Redesigning a nanobody against a DUF6538 protein

The target is a DUF6538 domain-containing protein from Azospirillum.

Target sequence: MSSYLKRKGDRMVFRRRIPQSLIARFGRSKLAISLGDLGPRAARAKARALAAQSDELFSMVSRNLHLSPPK

Starting nanobody, numbered sequentially along the chain: QVQLVESGGGLVQAGGSLRLSCAASGFTSNIRAVWWYRQAPGKEREWVAAIYLPINYSWYADSVKGRFTISRDNAKNTVYLQMNSLKPEDTAVYYCNVIVRISPGVDRSYWGQGTQVTVSA

Co-folded model of the target and the binder:
């Protein structure tokens, strides 16, 4: 459930691999969001929310890859 | 009727700053994401910066990282691109692409007409 939650020193970070097809659009291979100094329970809850939000983000980007503005 | 307008472009000397605006009307509550692109004469369109609004997550192309910043006024359907330390190679027409949620599971993409940014040496 919290496979995206990583420890970095005494802080927690949400990290998730960006799908290969989207890496160029994001300019990076991983999505990383600091959770600050949240306690373990709060960090896990936030990470679950971010997992859902990043699912939406990846899905939305995949559906809407329009690189040319209309004339 | 939905309208999307970029503004804030202009002529500036290298090292200067500009703030671009991407203002949406006709859909006031459901903007999900904004992408900024630019296109210089004779070049392909280049992605510059983006923001995913539900969590205020922004990210940037390496060529502008540290110099450009996206911000949003939560009370308005306007997203800004603050461009600092401008270089001649930033000269381009800048476009915003806005993704709006029009119903559950259905998104729609809108493009502005562009605003010119010119950076002189």
């Amino acid at each position: 459930m919290s496979s995206y939650l990583k420890r970095k020193g005494d802080r927690m970070v949400f990290r998730r691999r960006i799908p290969q097809s989207l890496i160029a659009r994001f300019g990076r291979s991983k999505l990383a969001i600091s959770l600050g100094d949240l306690g373990p329970r709060a960090a896990r809850a936030k990470a679950r929310a971010l997992a859902a939000q990043s699912d939406e983000l990846f899905s939305m980007v995949s559906r809407n890859l329009h690189l040319s503005p209309p004339k | 009727q939905v309208q999307l307008v970029e503004s804030g472009g202009g002529l500036v000397q290298a090292g200067g700053s500009l703030r671009l605006s991407c203002a949406a009307s006709g859909f006031t509550s459901n903007i999900r994401a904004v992408w900024w692109y630019r296109q210089a004469p004779g070049k392909e369109r280049e992605w510059v910066a983006a923001i995913y609004l539900p969590i205020n997550y922004s990210w940037y192309a390496d060529s502008v990282k540290g110099r450009f910043t996206i911000s949003r006024d939560n009370a308005k359907n306007t997203v800004y691109l603050q461009m600092n330390s401008l270089k001649p190679e930033d000269t381009a027409v800048y476009y915003c692409n806005v993704i709006v949620r029009i119903s559950p599971g259905v998104d729609r993409s809108y493009w502005g007409q562009g605003t010119q940014v010119t950076v002189s040496a």

All structures and binding changes described here are computer predictions, not laboratory measurements.

Is lysine in place of the nanobody's Arg101 predicted to improve the fit with the target? Result: yes, predicted binding improves. In the CDR3 loop, arginine forms a salt bridge with the target's Glu56 but also lies near its positively charged Arg63. Lysine keeps the bridge without that close approach, which probably eases repulsion. This variant becomes the working design.

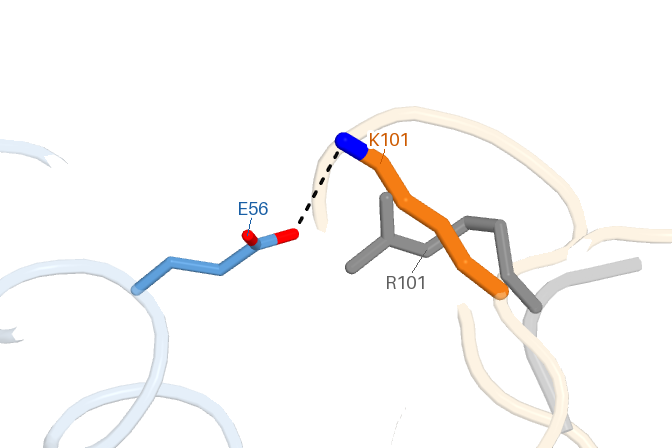
Lysine in place of Arg101 beside Glu56, with the old side chain gray, the new one orange and the target blue. Only one of the repeated predictions is pictured each time, with dashes for its possible hydrogen bonds; the text counts only contacts that most of the models share.

Are phenylalanine in place of Tyr52 and tyrosine in place of Ile55, both in CDR2, expected to strengthen or weaken binding? Result: to weaken it. Phenylalanine has no hydroxyl, so Tyr52's hydrogen bond to the target's Glu56 goes, along with its packing against Met60. Tyr55 only grazes the target's Gln53, whereas isoleucine rests against both Gln53 and Leu50. The nanobody also shifts position, and either replacement could be responsible.

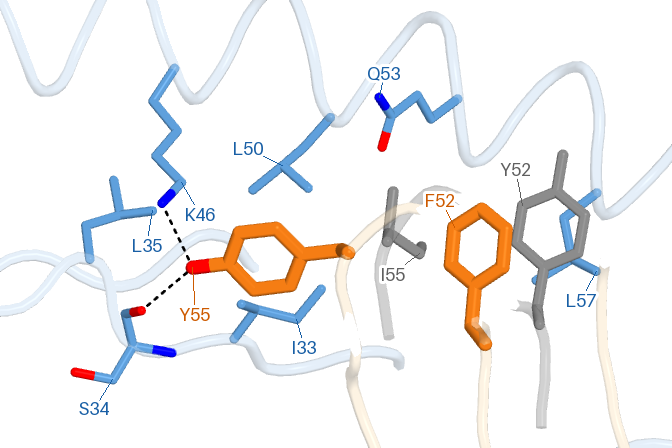
Phenylalanine in place of Tyr52 and tyrosine in place of Ile55, near the target's Leu50, Gln53 and Leu57.

With glutamates in place of Tyr52 and CDR3's Ile99, does the modelled nanobody hold on more tightly? Result: seemingly not; its grip loosens sharply. No reliable bound arrangement emerges. Both original side chains lie against the target's hydrophobic Met60, and Tyr52 also bonds to its Glu56. Negative charges plausibly suit neither a greasy surface nor an acidic neighbor.

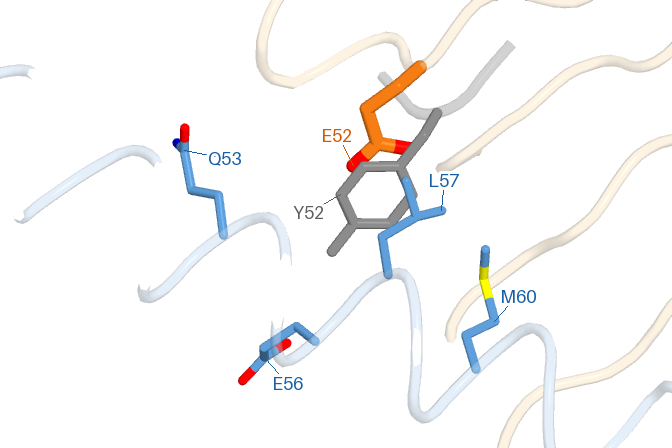
Glutamate in place of Tyr52, with the target's Gln53, Glu56, Leu57 and Met60.

Do valine in place of Ile55, tryptophan in place of Asp107 and leucine in place of Ser109 improve the computed fit? Result: no, predicted binding worsens. Valine keeps isoleucine's contacts and adds the target's Ile33. In CDR3, tryptophan lies against the target's Ser59, Met60 and Arg63, but gives up aspartate's salt bridge to Arg63 and hydrogen bond to Asn64. Leu109 finds no lasting partner. The lost polar contacts may matter, though the replacements cannot be judged separately.

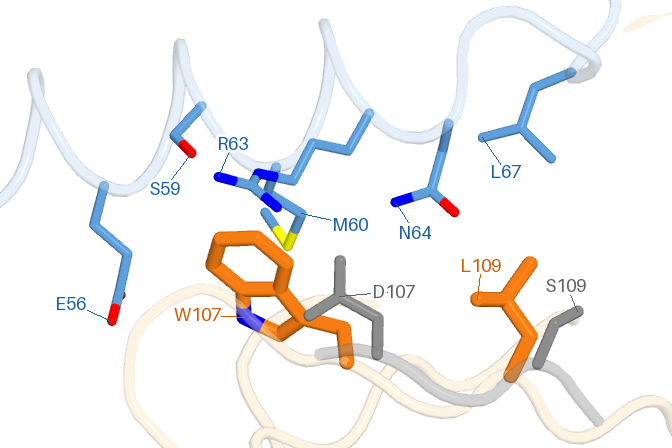
Tryptophan in place of Asp107 and leucine in place of Ser109, near the target's Met60, Arg63, Asn64 and Leu67.

Is tyrosine in place of Ile55, on its own, predicted to strengthen or weaken binding? Result: to weaken it. The ring gains a hydrogen bond to the target's Glu56 but loses contact with Leu50. Elsewhere, the nanobody's Trp59 and Asp107 each lose a hydrogen bond. A compact hydrophobic side chain seems to suit this spot better than a bulky ring.

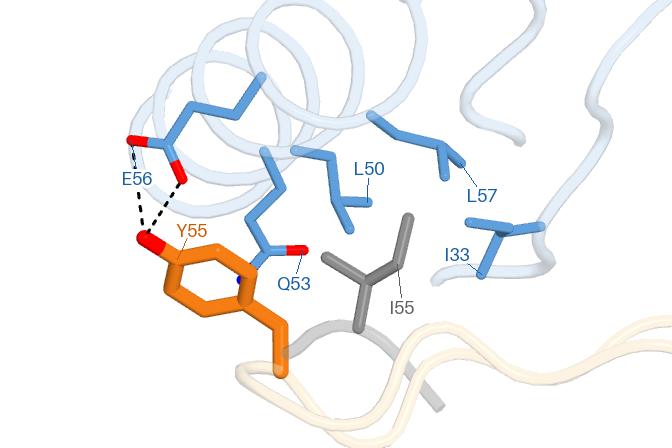
Tyrosine in place of Ile55, with the target's Leu50, Gln53 and Glu56.

Does a variant with lysine in place of Tyr52, serine in place of Tyr57 and arginine in place of Asp107 grip more tightly in the model? Result: seemingly not; it fares far worse. The prediction settles on no dependable complex. Two rings that cover hydrophobic target residues are gone, and a positive charge replaces the partner of the target's Arg63. Any of these could contribute.

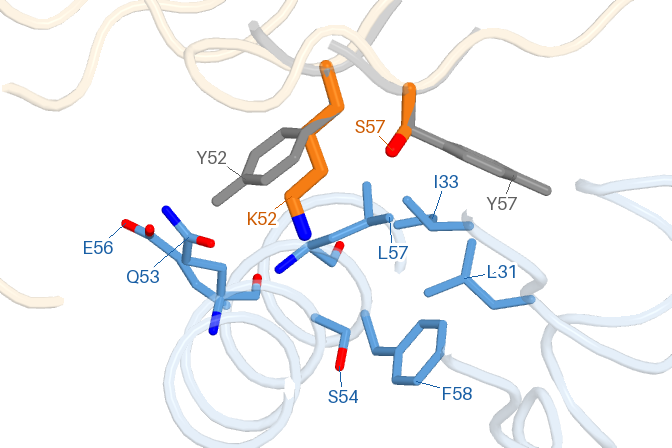
Serine in place of Tyr57 and lysine in place of Tyr52, overlaid on the working design's pose near the target's Leu31, Glu56 and Leu57.

Does serine in place of Tyr57 alone improve the modelled fit? Result: no, predicted binding worsens. At this CDR2 position, serine still hydrogen-bonds to the target's Arg28, but it no longer reaches Phe26 and Leu31. The ring's packing appears to supply something that the hydrogen bond cannot.

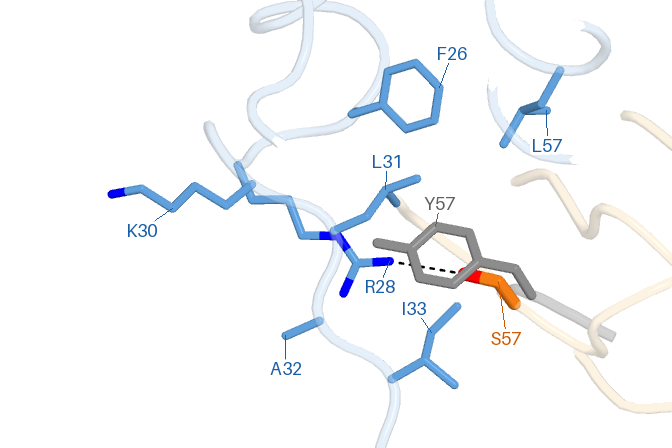
Serine in place of Tyr57, with the target's Phe26, Arg28 and Leu31.

Are histidine in place of Tyr57 and glycine in place of Asp107 expected to strengthen or weaken binding? Result: to strengthen it. Histidine trades tyrosine's contacts for packing against the target's Ile33. Glycine loses the salt bridge to the target's Arg63 but bonds to Asn64 through its backbone. The nanobody shifts, and its Trp35 and Tyr37 gain hydrogen bonds to the backbone of the target's Arg25, while its Arg32 and Tyr52 let go of Glu56. With so much exchanged, the contacts offer no clear explanation. Both replacements enter the working design.

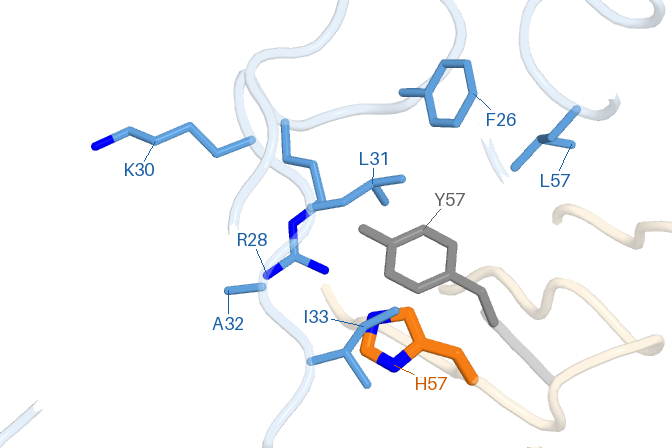
Histidine in place of Tyr57, with the target's Phe26, Arg28, Leu31 and Ile33.

With isoleucine in place of Ala33, tyrosine in place of His57 and aspartate in place of Gly107, is the predicted hold tighter? Result: seemingly yes. In CDR1, isoleucine packs against the target's Leu57, which alanine hardly reaches. Tyr57 again meets the target's Arg28 and Leu31, and Asp107 regains Arg63. Because those two restore the original residues, only Ile33 separates this variant from the earlier Lys101 design, which it also surpasses. Fuller hydrophobic packing is the likely reason for that gain. This is now the working design.

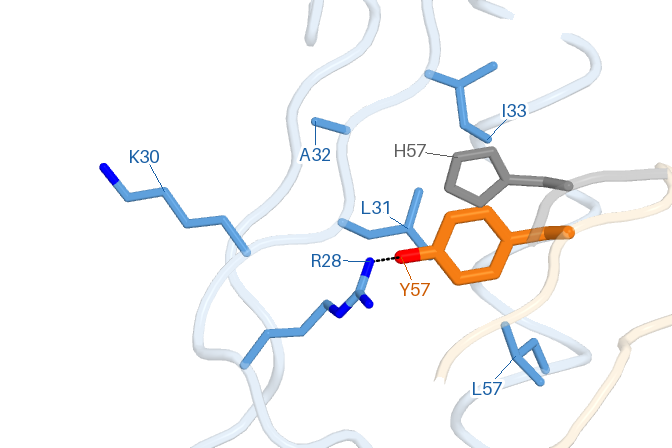
Tyrosine in place of His57, with the target's Arg28, Leu31 and Ile33.

Is threonine in place of Tyr52 predicted to improve the fit? Result: no, predicted binding worsens greatly. Tyrosine lies along the target's Gln53, Glu56 and Leu57, hydrogen-bonding to Glu56 and the Gln53 backbone. Threonine keeps only the Leu57 contact. It has a hydroxyl too, but apparently lacks the reach and broad surface needed here.

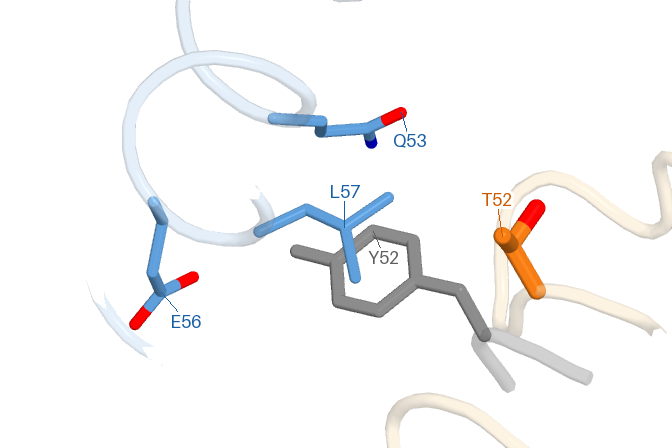
Threonine in place of Tyr52, with the target's Gln53, Glu56 and Leu57.

Do aspartates in place of Tyr52 and Gly105, with methionine in place of Asp107, strengthen or weaken predicted binding? Result: they weaken it greatly. Like threonine, Asp52 touches only the target's Leu57. Asp105, in CDR3, makes no stable contact, and Met107 rests against the target's Glu56 and Met60 without bonding to Arg63 or Asn64. Losing Tyr52 could be enough to explain the drop, though it is not isolated here.

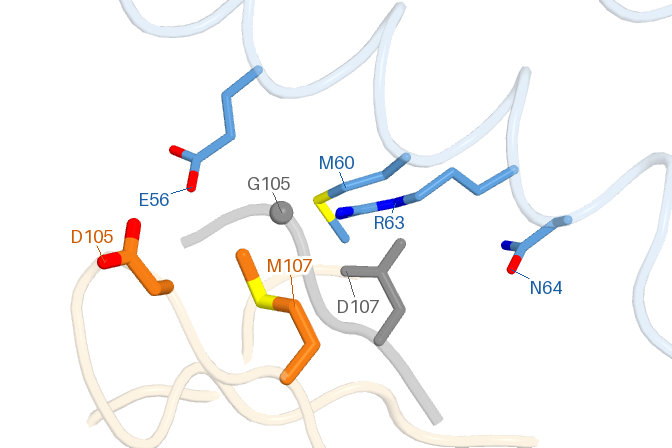
Methionine in place of Asp107 and aspartate in place of Gly105, near the target's Glu56, Met60, Arg63 and Asn64.

Does lysine in place of Arg32 give a tighter modelled hold? Result: seemingly not; the grip stays similar. From CDR1, both side chains form a salt bridge with the target's Glu56 and lie against Met60. Either long, positive residue appears to serve, and the working design keeps arginine.

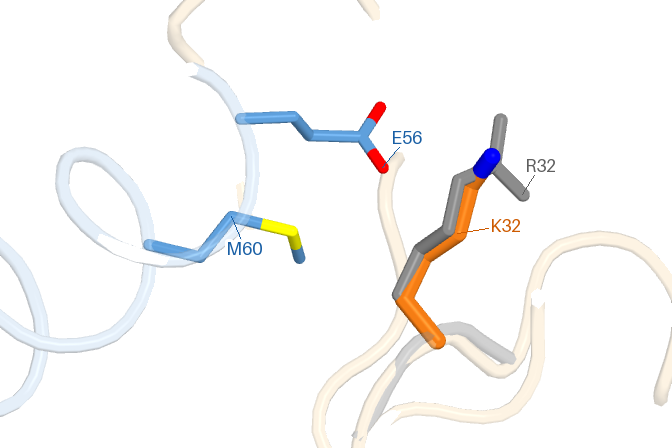
Lysine in place of Arg32, with the target's Glu56 and Met60.

Does valine in place of Pro54 improve the computed fit? Result: no, predicted binding is about the same. This CDR2 proline only brushes the target's Gln53 and Glu56. Valine sits more firmly against Gln53, but that small addition seems to count for little, and proline stays.

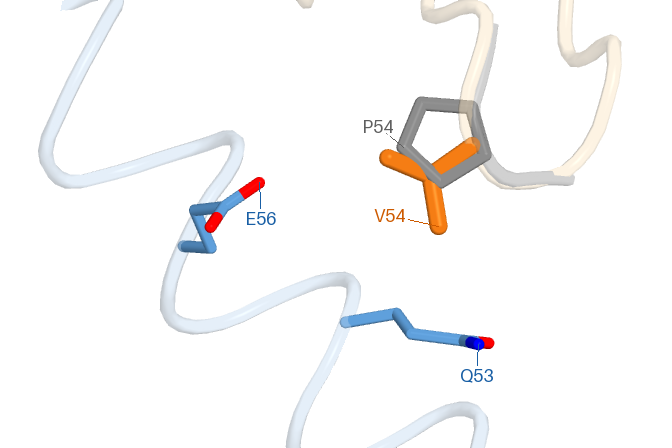
Valine in place of Pro54, with the target's Gln53 and Glu56.

Are alanine in place of Ser58 and histidine in place of Asp107 predicted to strengthen or weaken binding? Result: to weaken it. Ser58, in CDR2, scarcely meets the target's Arg28, and alanine makes no lasting contact. Histidine stays against the target's Met60 but loses the bonds to Arg63 and Asn64. That looks the likelier cost, especially as the glycine tolerated earlier kept a bond to Asn64.

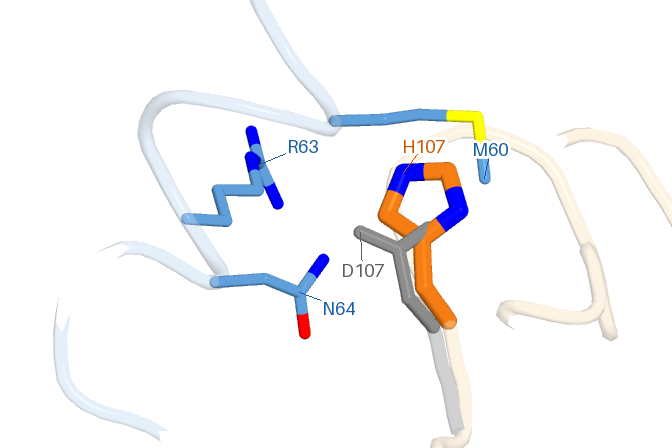
Histidine in place of Asp107, with the target's Met60, Arg63 and Asn64.

With glutamate in place of Arg32, phenylalanine in place of Tyr57 and leucine in place of Asp107, is the expected hold tighter? Result: seemingly not; the grip loosens markedly. Reversing the charge at position 32 removes a salt bridge to the target's Glu56. Phenylalanine packs against the target's Phe26, Arg28, Leu31 and Leu57 but loses the hydrogen bond to Arg28, while leucine gives up Arg63 and Asn64. The added hydrophobic contact apparently fails to offset these combined losses.

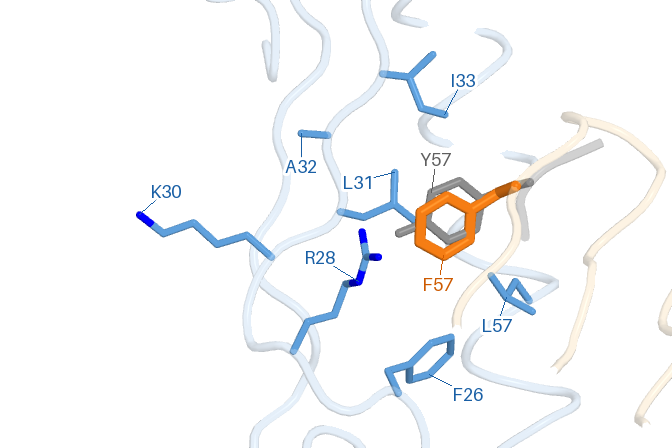
Phenylalanine in place of Tyr57, with the target's Phe26, Arg28, Leu31 and Leu57.

Do asparagine in place of Tyr52, leucine in place of Ile99 and proline in place of Val100 improve the modelled fit? Result: no, predicted binding is far worse. No trustworthy binding position is found. Asparagine is much shorter than tyrosine, leucine reshapes a side chain that meets the target's Met60 and Asn64, and proline may distort CDR3. Their separate effects are unknown.

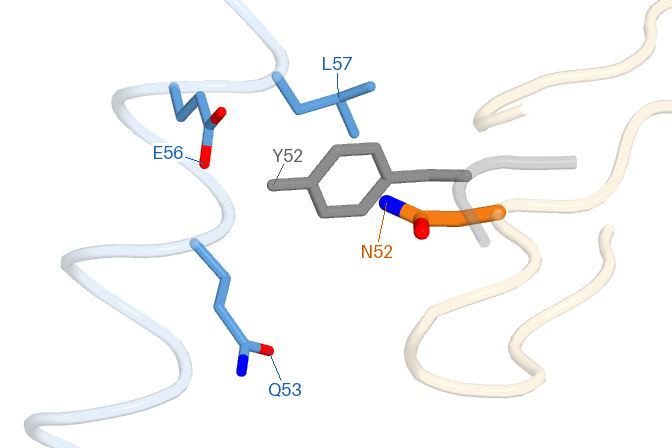
Asparagine in place of Tyr52, with the target's Gln53, Glu56 and Leu57.

The best design overall carries isoleucine in place of Ala33 and lysine in place of Arg101. It is predicted to bind far better than the starting nanobody, with a confidently modelled interface.

Final sequence: QVQLVESGGGLVQAGGSLRLSCAASGFTSNIRIVWWYRQAPGKEREWVAAIYLPINYSWYADSVKGRFTISRDNAKNTVYLQMNSLKPEDTAVYYCNVIVKISPGVDRSYWGQGTQVTVSA

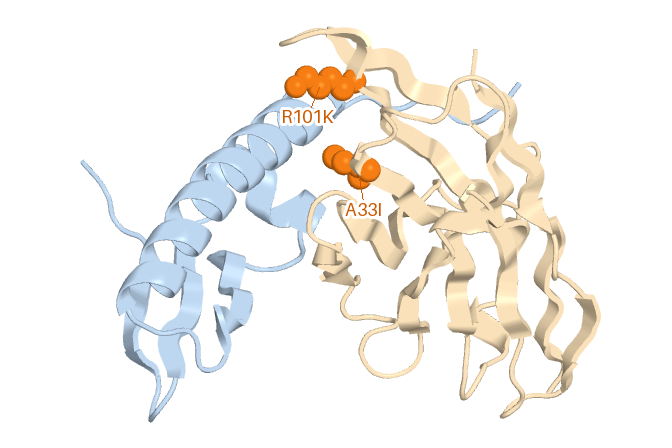
The final complex, with the target pale blue, the nanobody pale orange and the side chains that differ from the start as orange spheres.

For this target, the predictions favor covering the helical surface around Leu50, Leu57 and Met60 with the nanobody's Ile55, Ile33 and Ile99, and above all with Tyr52, whose every replacement comes in a poorer variant. They favor positive side chains facing the target's Glu56: arginine or lysine at nanobody position 32, and lysine at 101. Asp107 suits the target's Arg63 and Asn64, and Tyr57 suits its Arg28 and Leu31, although glycine and histidine also work as a pair in a shifted pose. The nanobody's Trp35, Tyr37, Trp47 and Trp59 around the target's Arg25 and Phe26, and its Arg45 and Trp111 along the target's tail, complete the interface but go untested.

The predictions argue against shrinking Tyr52, putting a bulky ring at 55 or cutting 57 down to serine. Less certainly, since these changes come in combinations, they also disfavor acidic residues near the target's Glu56 and large or positive side chains at nanobody position 107.